Client: The target is a bacterial DUF3168 domain-containing protein, or possibly one domain of it: MLNELRDSITSDLTTAGIKALGYIGEVITPPCALVVPSEPYLKRPDATERIPFRKVKANVDVLLLVPREGGEKAAAALIDDLIEDAYRALNQNHDIKAASRPGVVTVSGSKYVGSVLSIEALAEEP

The starting binder is a nanobody, numbered sequentially along its chain: QVQLVESGGGLVQAGGSLRLSCAASRRGYIIKLMAWFRQAPGKEREFVAKIRWDSGSTTYGDSVKGRFTISRDKGKNTVYLQMDSLKPEDTAVYYCAARVVYEVRGRGSTEIYWGQGTQVTVSS

A model of the two together, with the target as the first chain:
Amino acid sequence: MLNELRDSITSDLTTAGIKALGYIGEVITPPCALVVPSEPYLKRPDATERIPFRKVKANVDVLLLVPREGGEKAAAALIDDLIEDAYRALNQNHDIKAASRPGVVTVSGSKYVGSVLSIEALAEEP
Amino acid sequence: QVQLVESGGGLVQAGGSLRLSCAASRRGYIIKLMAWFRQAPGKEREFVAKIRWDSGSTTYGDSVKGRFTISRDKGKNTVYLQMDSLKPEDTAVYYCAARVVYEVRGRGSTEIYWGQGTQVTVSS
Repeated sequence: MLNELRDSITSDLTTAGIKALGYIGEVITPPCALVVPSEPYLKRPDATERIPFRKVKANVDVLLLVPREGGEKAAAALIDDLIEDAYRALNQNHDIKAASRPGVVTVSGSKYVGSVLSIEALAEEP
Repeated sequence: QVQLVESGGGLVQAGGSLRLSCAASRRGYIIKLMAWFRQAPGKEREFVAKIRWDSGSTTYGDSVKGRFTISRDKGKNTVYLQMDSLKPEDTAVYYCAARVVYEVRGRGSTEIYWGQGTQVTVSS
């Protein structure tokens, strides 16, 4: 269930030509997207929501990364284009809630310029 | 690997014009975006202009709007920067950048490449 959600997101990114990586044990080669669990990873729908019986909400983040080559402001100008392409690639099959302001992020001790696309999905209750 | 080759830089008097070119190699990839940046000594690299390859949609930095024009020739995989009404403040090394997509082991992969830079000097 959750693996299938992350795999679907990964597949849509890859089809659009965006290198997609899991969140554990992979070598980071920007520009790329990390497909990571968000907080909270699973959540019960609110009592006021009209969601199908035995469904839960799952949250997955897509962390887009570009190299800092040429400076952080140059990287920020370049990541906008990647954000738009990733949005178009994911919006066909996924519910994108937000894109974060680009900024410096640290991943595995290295610094990049990054932005997070927040995805929410309905998933089958375990 | 994509190679970006810039040309057209040089010395010009204030008020003059220059046209920069940046040619991308013709190998199995799709260009998504090409852009121009510039860097004066002791300053951060500054965004100048960008063009989305498919649509031709352009965006300019505030300091060059109305004076600079970015364009592309898709057949030559080449981006141009027409620089008019040049000012001494435009003196910088101008860099071409490209974002491309190519297939690696059956998966799409996006990459960003930079050119070597070309010097533009605008004298008073």

Where do they meet?

Consultant: All structures and binding effects here are computed predictions, not measurements. The site includes a helical stretch of the target, with A74, A77, L78 and L82 beside acidic D81, E84 and D85. It also takes in helical T14, loop residues G17, K19 and P31, and strand residue V66. The binder uses all three CDR loops, plus framework residues F37, R45, F47 and W114. Each trial alters the incumbent, the best design so far.

Client: How would you classify R52D/S109N for affinity?

Consultant: Strongly affinity-reducing, by prediction. The binder's R52, in CDR2, forms salt bridges with target D81 and D85, while S109, in CDR3, only grazes target G17 and K19. The variant has no reliable placement. An aspartate facing acids probably repels them, though the swaps aren't separated.

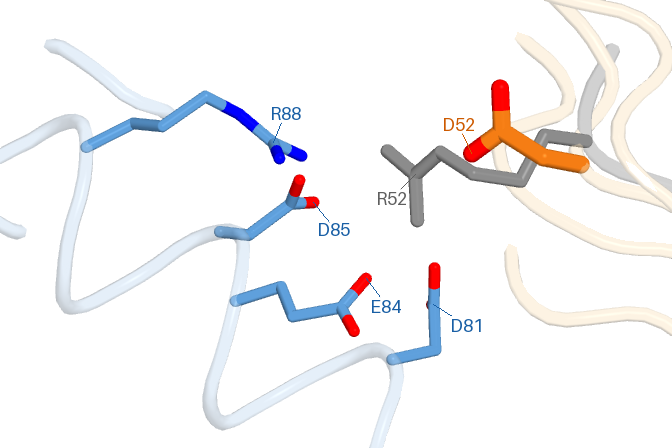
R52D near target D81, E84, D85 and R88, with the old side chain gray, the new one orange and target residues blue. Here and below, any dashes link polar atoms that lie close in one sampled model; a bond that most other predictions lack is treated as absent in the text.

Client: Does R52N/R99K cost us binding?

Consultant: Yes, a large predicted loss. Like R52, the binder's R99 in CDR3 bridges to target D81 and D85, and it also rests against L82. The variant doesn't dock convincingly. Asparagine drops one charge, and lysine lacks arginine's broad hydrogen-bonding head; either could matter.

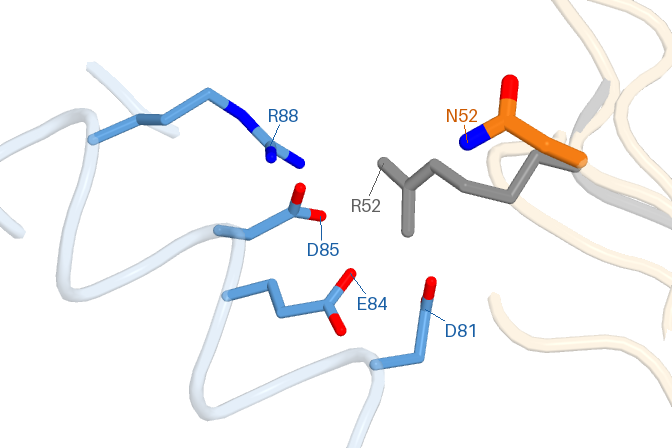
R52N beside target D81, E84, D85 and R88.

Client: Does R52Y/S109D help or hurt?

Consultant: It hurts badly in the prediction, leaving the binding position uncertain. Tyrosine can donate a hydrogen bond but cannot replace R52's salt bridges, and D109 adds negative charge against a largely acidic site.

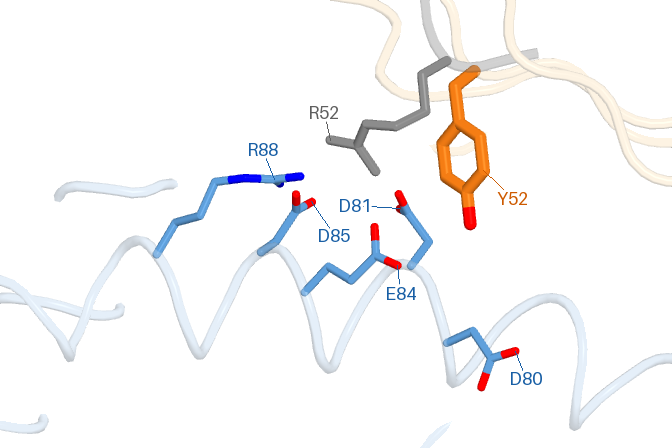
R52Y with target D80, D81, E84, D85 and R88.

Client: Which class does L33H/R99H fall in?

Consultant: Sharply affinity-reducing, as modelled. The binder's L33, in CDR1, lies against target D81, one of R99's partners. No dependable complex emerges. Histidine is mostly uncharged at neutral pH and differs in shape from both originals, so either swap may disturb this cluster.

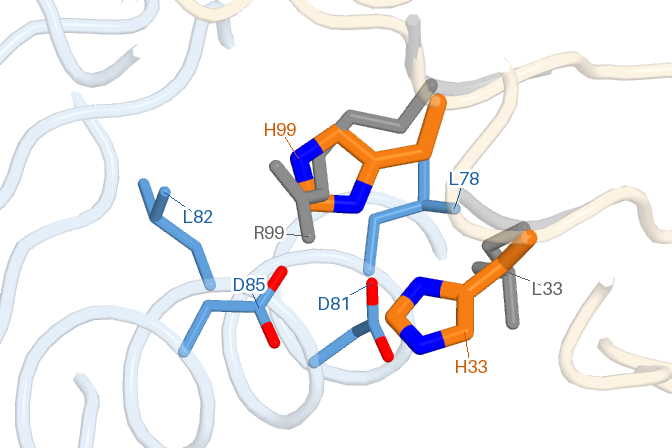
L33H/R99H among target L78, D81, L82 and D85.

Client: Do we give anything up with L33K/S109K?

Consultant: Yes, much of the predicted binding, with no settled fit. Lysine near target D81 sounds attractive, but it might crowd the binder's two arginines, and K109 could meet like charge at target K19. Added positive charge is evidently not enough.

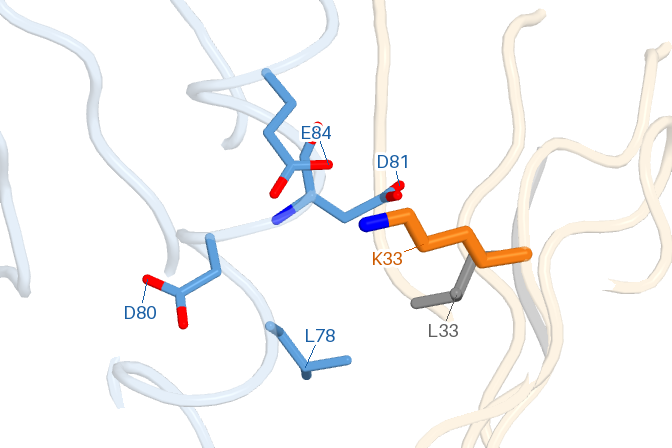
L33K near target L78, D80, D81 and E84.

Client: Does L33D alone help or hurt?

Consultant: It is predicted to hurt severely. Leucine's contact with target D81 gives way to an unresolved interface. Two neighboring acids may repel, but since histidine and lysine also appear in losing variants, the common factor may be losing leucine's nonpolar fit.

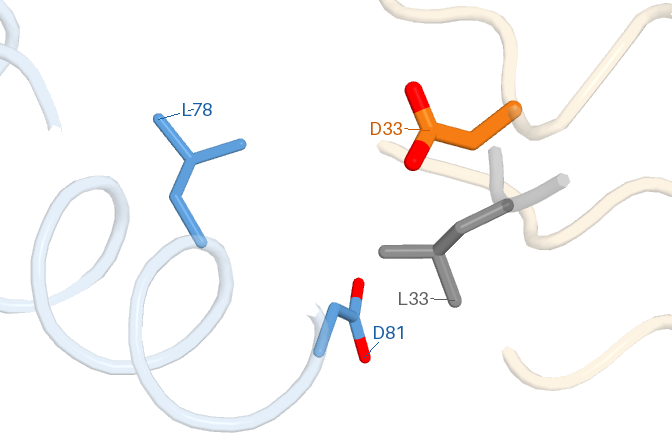
L33D next to target L78 and D81.

Client: How do you classify R52L/I112L?

Consultant: Heavily affinity-reducing, in the model. The binder's I112, in CDR3, nestles against target P31, V66 and L78. The variant finds no trustworthy arrangement. L52 cannot form salt bridges, which could explain the result, so I can't say whether leucine suits position 112.

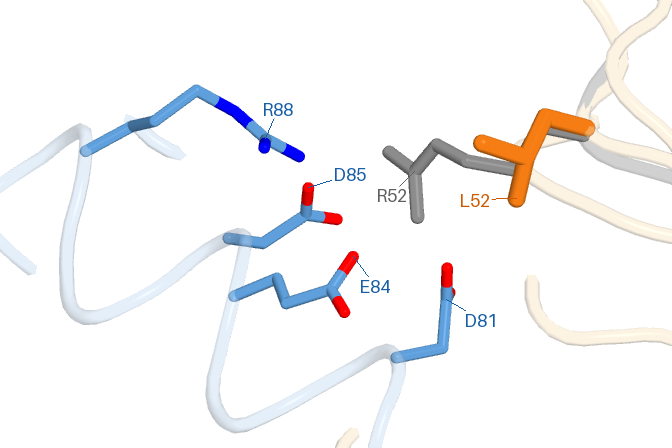
R52L facing target D81, E84, D85 and R88.

Client: Is there a binding cost to R107H/E111P?

Consultant: Yes, a steep computed one. In CDR3, R107 leans on target T14 and E111 forms a salt bridge with target K19. How the variant sits is unclear. Proline removes that charge and restricts the backbone, possibly reshaping the loop, but histidine may contribute too.

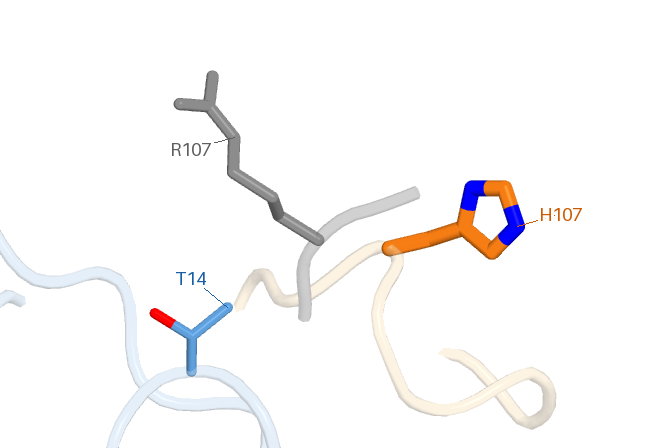
R107H alongside target T14.

Client: Does R99Q/T110F help or hurt?

Consultant: It hurts greatly, by prediction. The binder's T110, in CDR3, touches target P31 and makes a backbone-to-backbone hydrogen bond with G17. No credible docking remains. Glutamine lacks R99's charge, and a phenyl ring may crowd the target's loop.

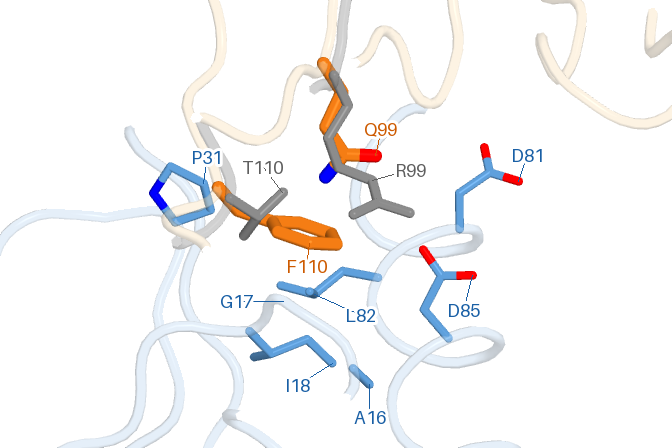
R99Q/T110F with target G17, P31, D81, L82 and D85.

Client: What class is R107K?

Consultant: Neutral, with predicted affinity about the same. Arginine's contact with target T14 disappears and lysine finds no lasting partner, so that contact seems dispensable. The starting design remains the incumbent.

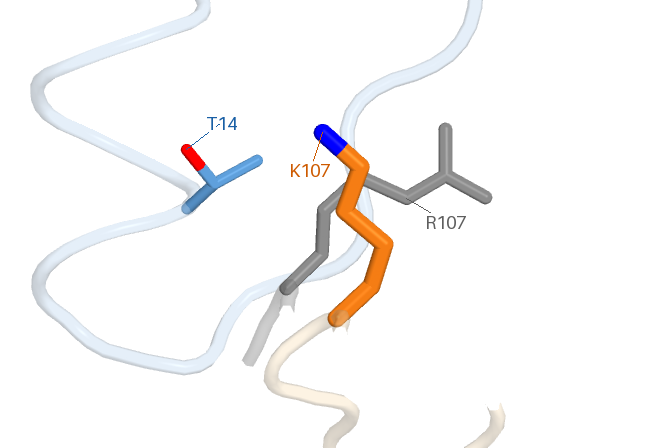
R107K near target T14.

Client: Does I30T/G108P cost us anything?

Consultant: No, it gains predicted binding, and both swaps enter the incumbent. Position 30, in CDR1, has no consistent target contact before or after. In CDR3, G108 only skims target T14, G17, I18 and K19, whereas P108 sits against T14 and G17. Proline adds nonpolar surface and may steady the loop, though its share isn't isolated.

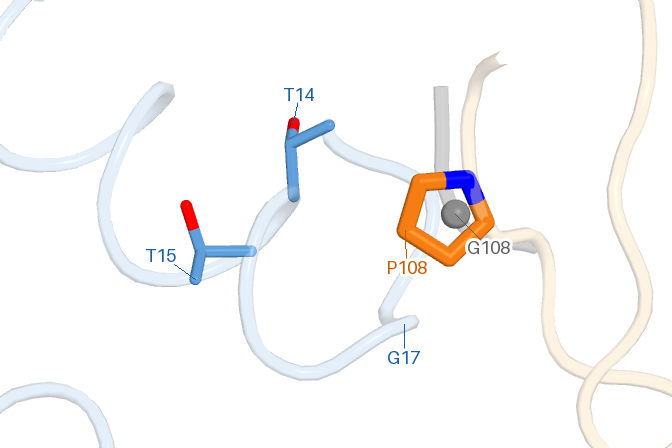
G108P beside target T14, T15 and G17.

Client: Does K32W/R52K help or hurt?

Consultant: It is expected to hurt a great deal. The binder's K32, in CDR1, only brushes target D85, and the variant lacks a well-defined position. K52 keeps the charge, so arginine's reach and shape may matter, but the bulky, uncharged W32 could equally be responsible.

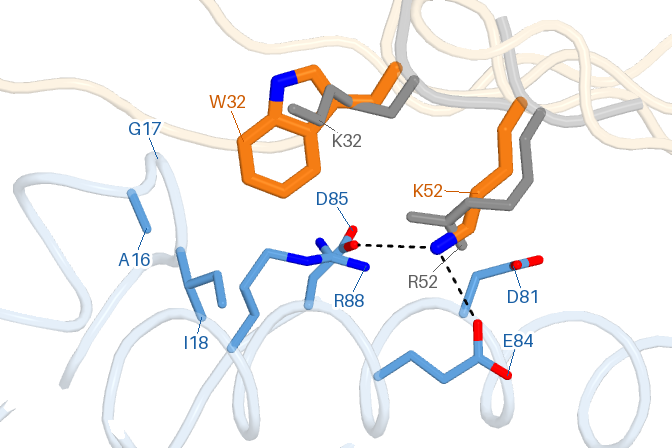
K32W/R52K with target G17, D81, E84, D85 and R88.

Client: How would you classify T110R?

Consultant: Strongly affinity-reducing, as computed. Threonine's contacts with target G17 and P31 give way to uncertain docking. A backbone bond needs no particular side chain, so I suspect arginine's bulk, or its charge near target K19.

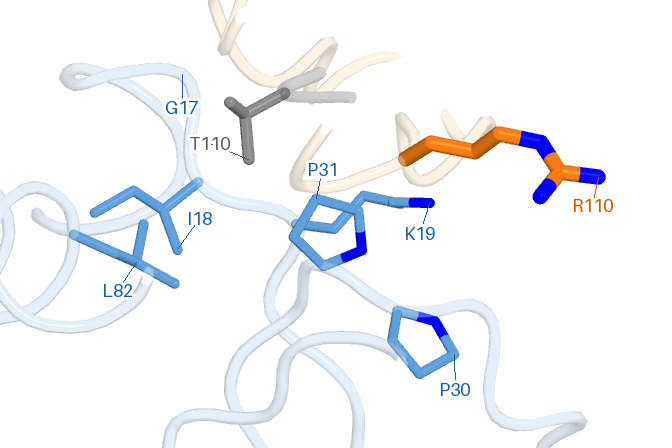
T110R near target G17, I18, K19 and P31.

Client: Does R99N cost binding?

Consultant: Yes, the predicted loss is large, with no reliable complex. This swap isolates position 99. Short, neutral asparagine cannot make the salt bridges to target D81 and D85 and probably covers L82 poorly.

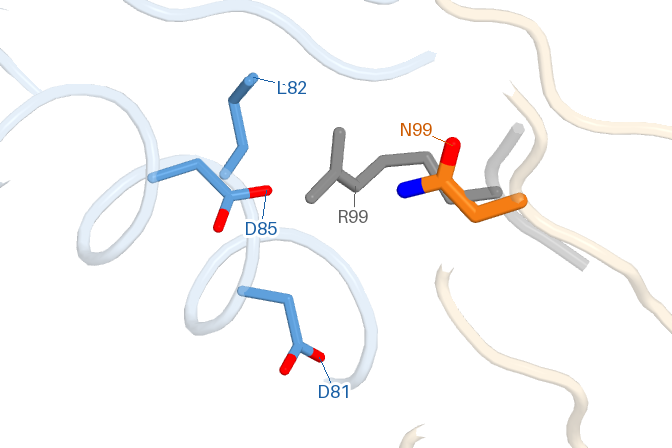
R99N facing target D81, L82 and D85.

Client: Does E103W help or hurt?

Consultant: It helps, by prediction, and joins the incumbent. E103, in CDR3, has no regular partner, while W103 lies against target T14 and G17. Glycine leaves backbone exposed for a flat ring to cover, and shedding an acid may also suit this site. The binder's P108 now touches target I18, T110 trades its backbone-to-backbone bond for another hydrogen bond to G17's backbone, and E111 loses its salt bridge with K19.

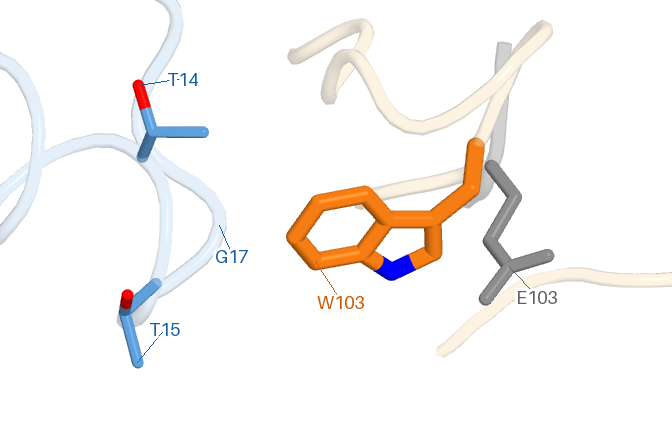
E103W alongside target T14, T15 and G17.

Client: Which class is L33Y?

Consultant: Sharply affinity-reducing, in the prediction. Leucine's contact with target D81 is replaced by no convincing fit. A larger ring fares poorly, as the polar and charged replacements do, suggesting a snug space that suits leucine.

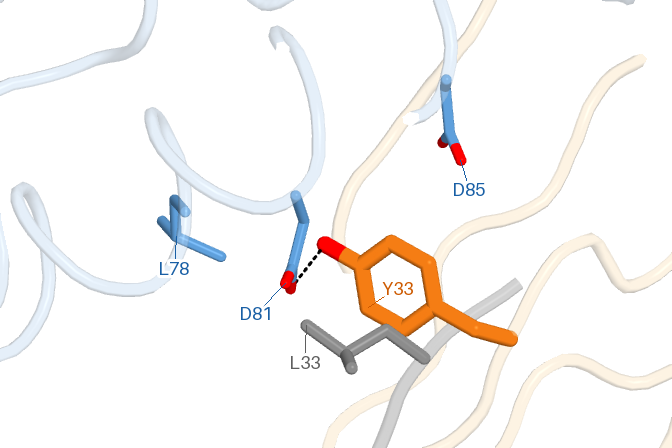
L33Y near target L78, D81 and D85.

Client: Do we lose binding with T110Q/E111Q?

Consultant: No, predicted binding improves, and both swaps are kept. In the incumbent, T110 hydrogen-bonds to the backbone of target G17 and K19; Q110 keeps the G17 bond and the P31 contact. Position 111 just grazes P31 either way. The binder's R52 gains a salt bridge with target E84, while P108 leaves I18. That bridge or the removal of an acid may explain the gain, but neither swap earns sole credit.

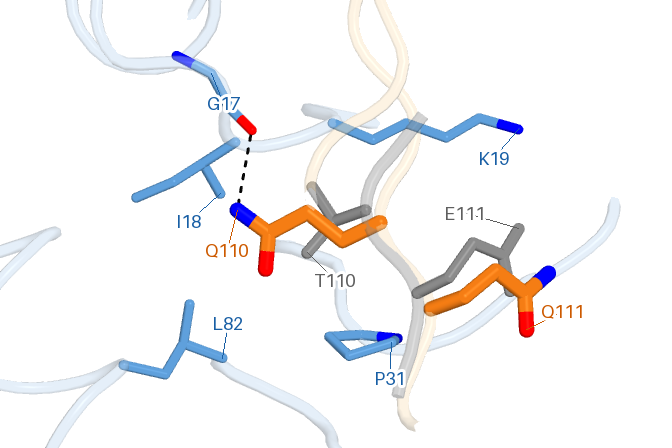
T110Q/E111Q with target G17, I18, K19 and P31.

Client: Does R99G help or hurt?

Consultant: It hurts heavily in the model, leaving no stable placement. Glycine has no side chain to pair with target D81 and D85 or to cover L82, and it may loosen CDR3.

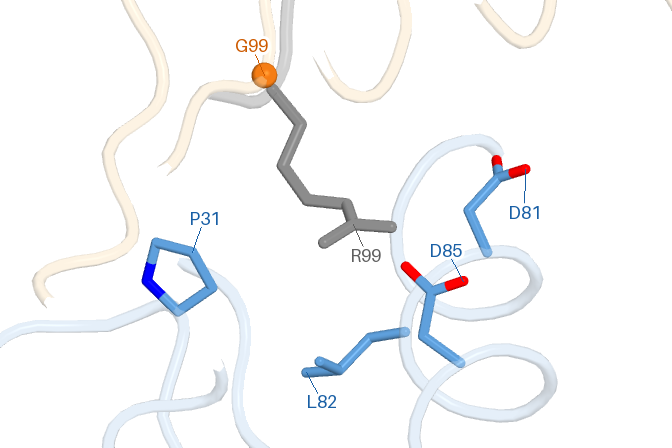
R99G near target P31, D81, L82 and D85.

Client: Which design comes out best?

Consultant: The one carrying I30T/E103W/G108P/T110Q/E111Q, predicted to bind far better than the start, with a confidently modelled interface: QVQLVESGGGLVQAGGSLRLSCAASRRGYTIKLMAWFRQAPGKEREFVAKIRWDSGSTTYGDSVKGRFTISRDKGKNTVYLQMDSLKPEDTAVYYCAARVVYWVRGRPSQQIYWGQGTQVTVSS

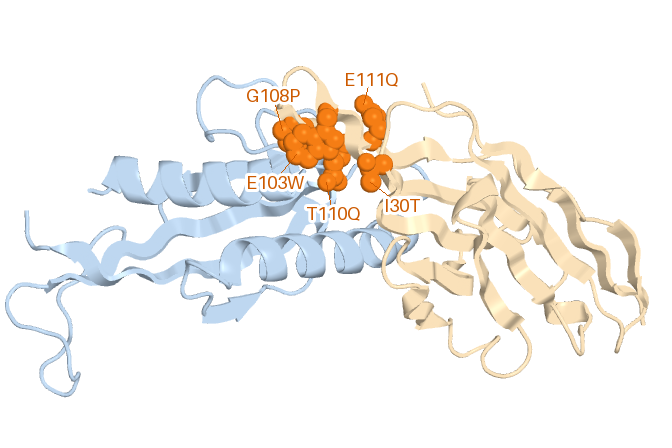
The final complex, with the target pale blue, the binder pale orange and side chains that differ from the start as orange spheres.

Client: So what does this target want from a binder?

Consultant: The predictions favor arginines at binder positions 52 and 99 facing target D81 and D85, with R52 also reaching E84 despite nearby R88. The evidence is firmest for R99, since R52 only ever changes alongside another residue. Position 33 favors leucine against D81.

The binder's F37, F47, I112 and W114 cover the nonpolar patch of target P31, V66, A74, A77 and L78, and R45 meets G70, though no trial isolates them. Around target T14 and G17, the predictions favor nonpolar cover from V101, W103 and P108, plus a neutral hydrogen-bonding residue such as glutamine at 110. The binder's contact from 107 to T14 and its salt bridge from 111 to K19 appear expendable.

They disfavor replacing either central arginine, putting charge or a ring at 33, and placing arginine, or possibly phenylalanine, at 110.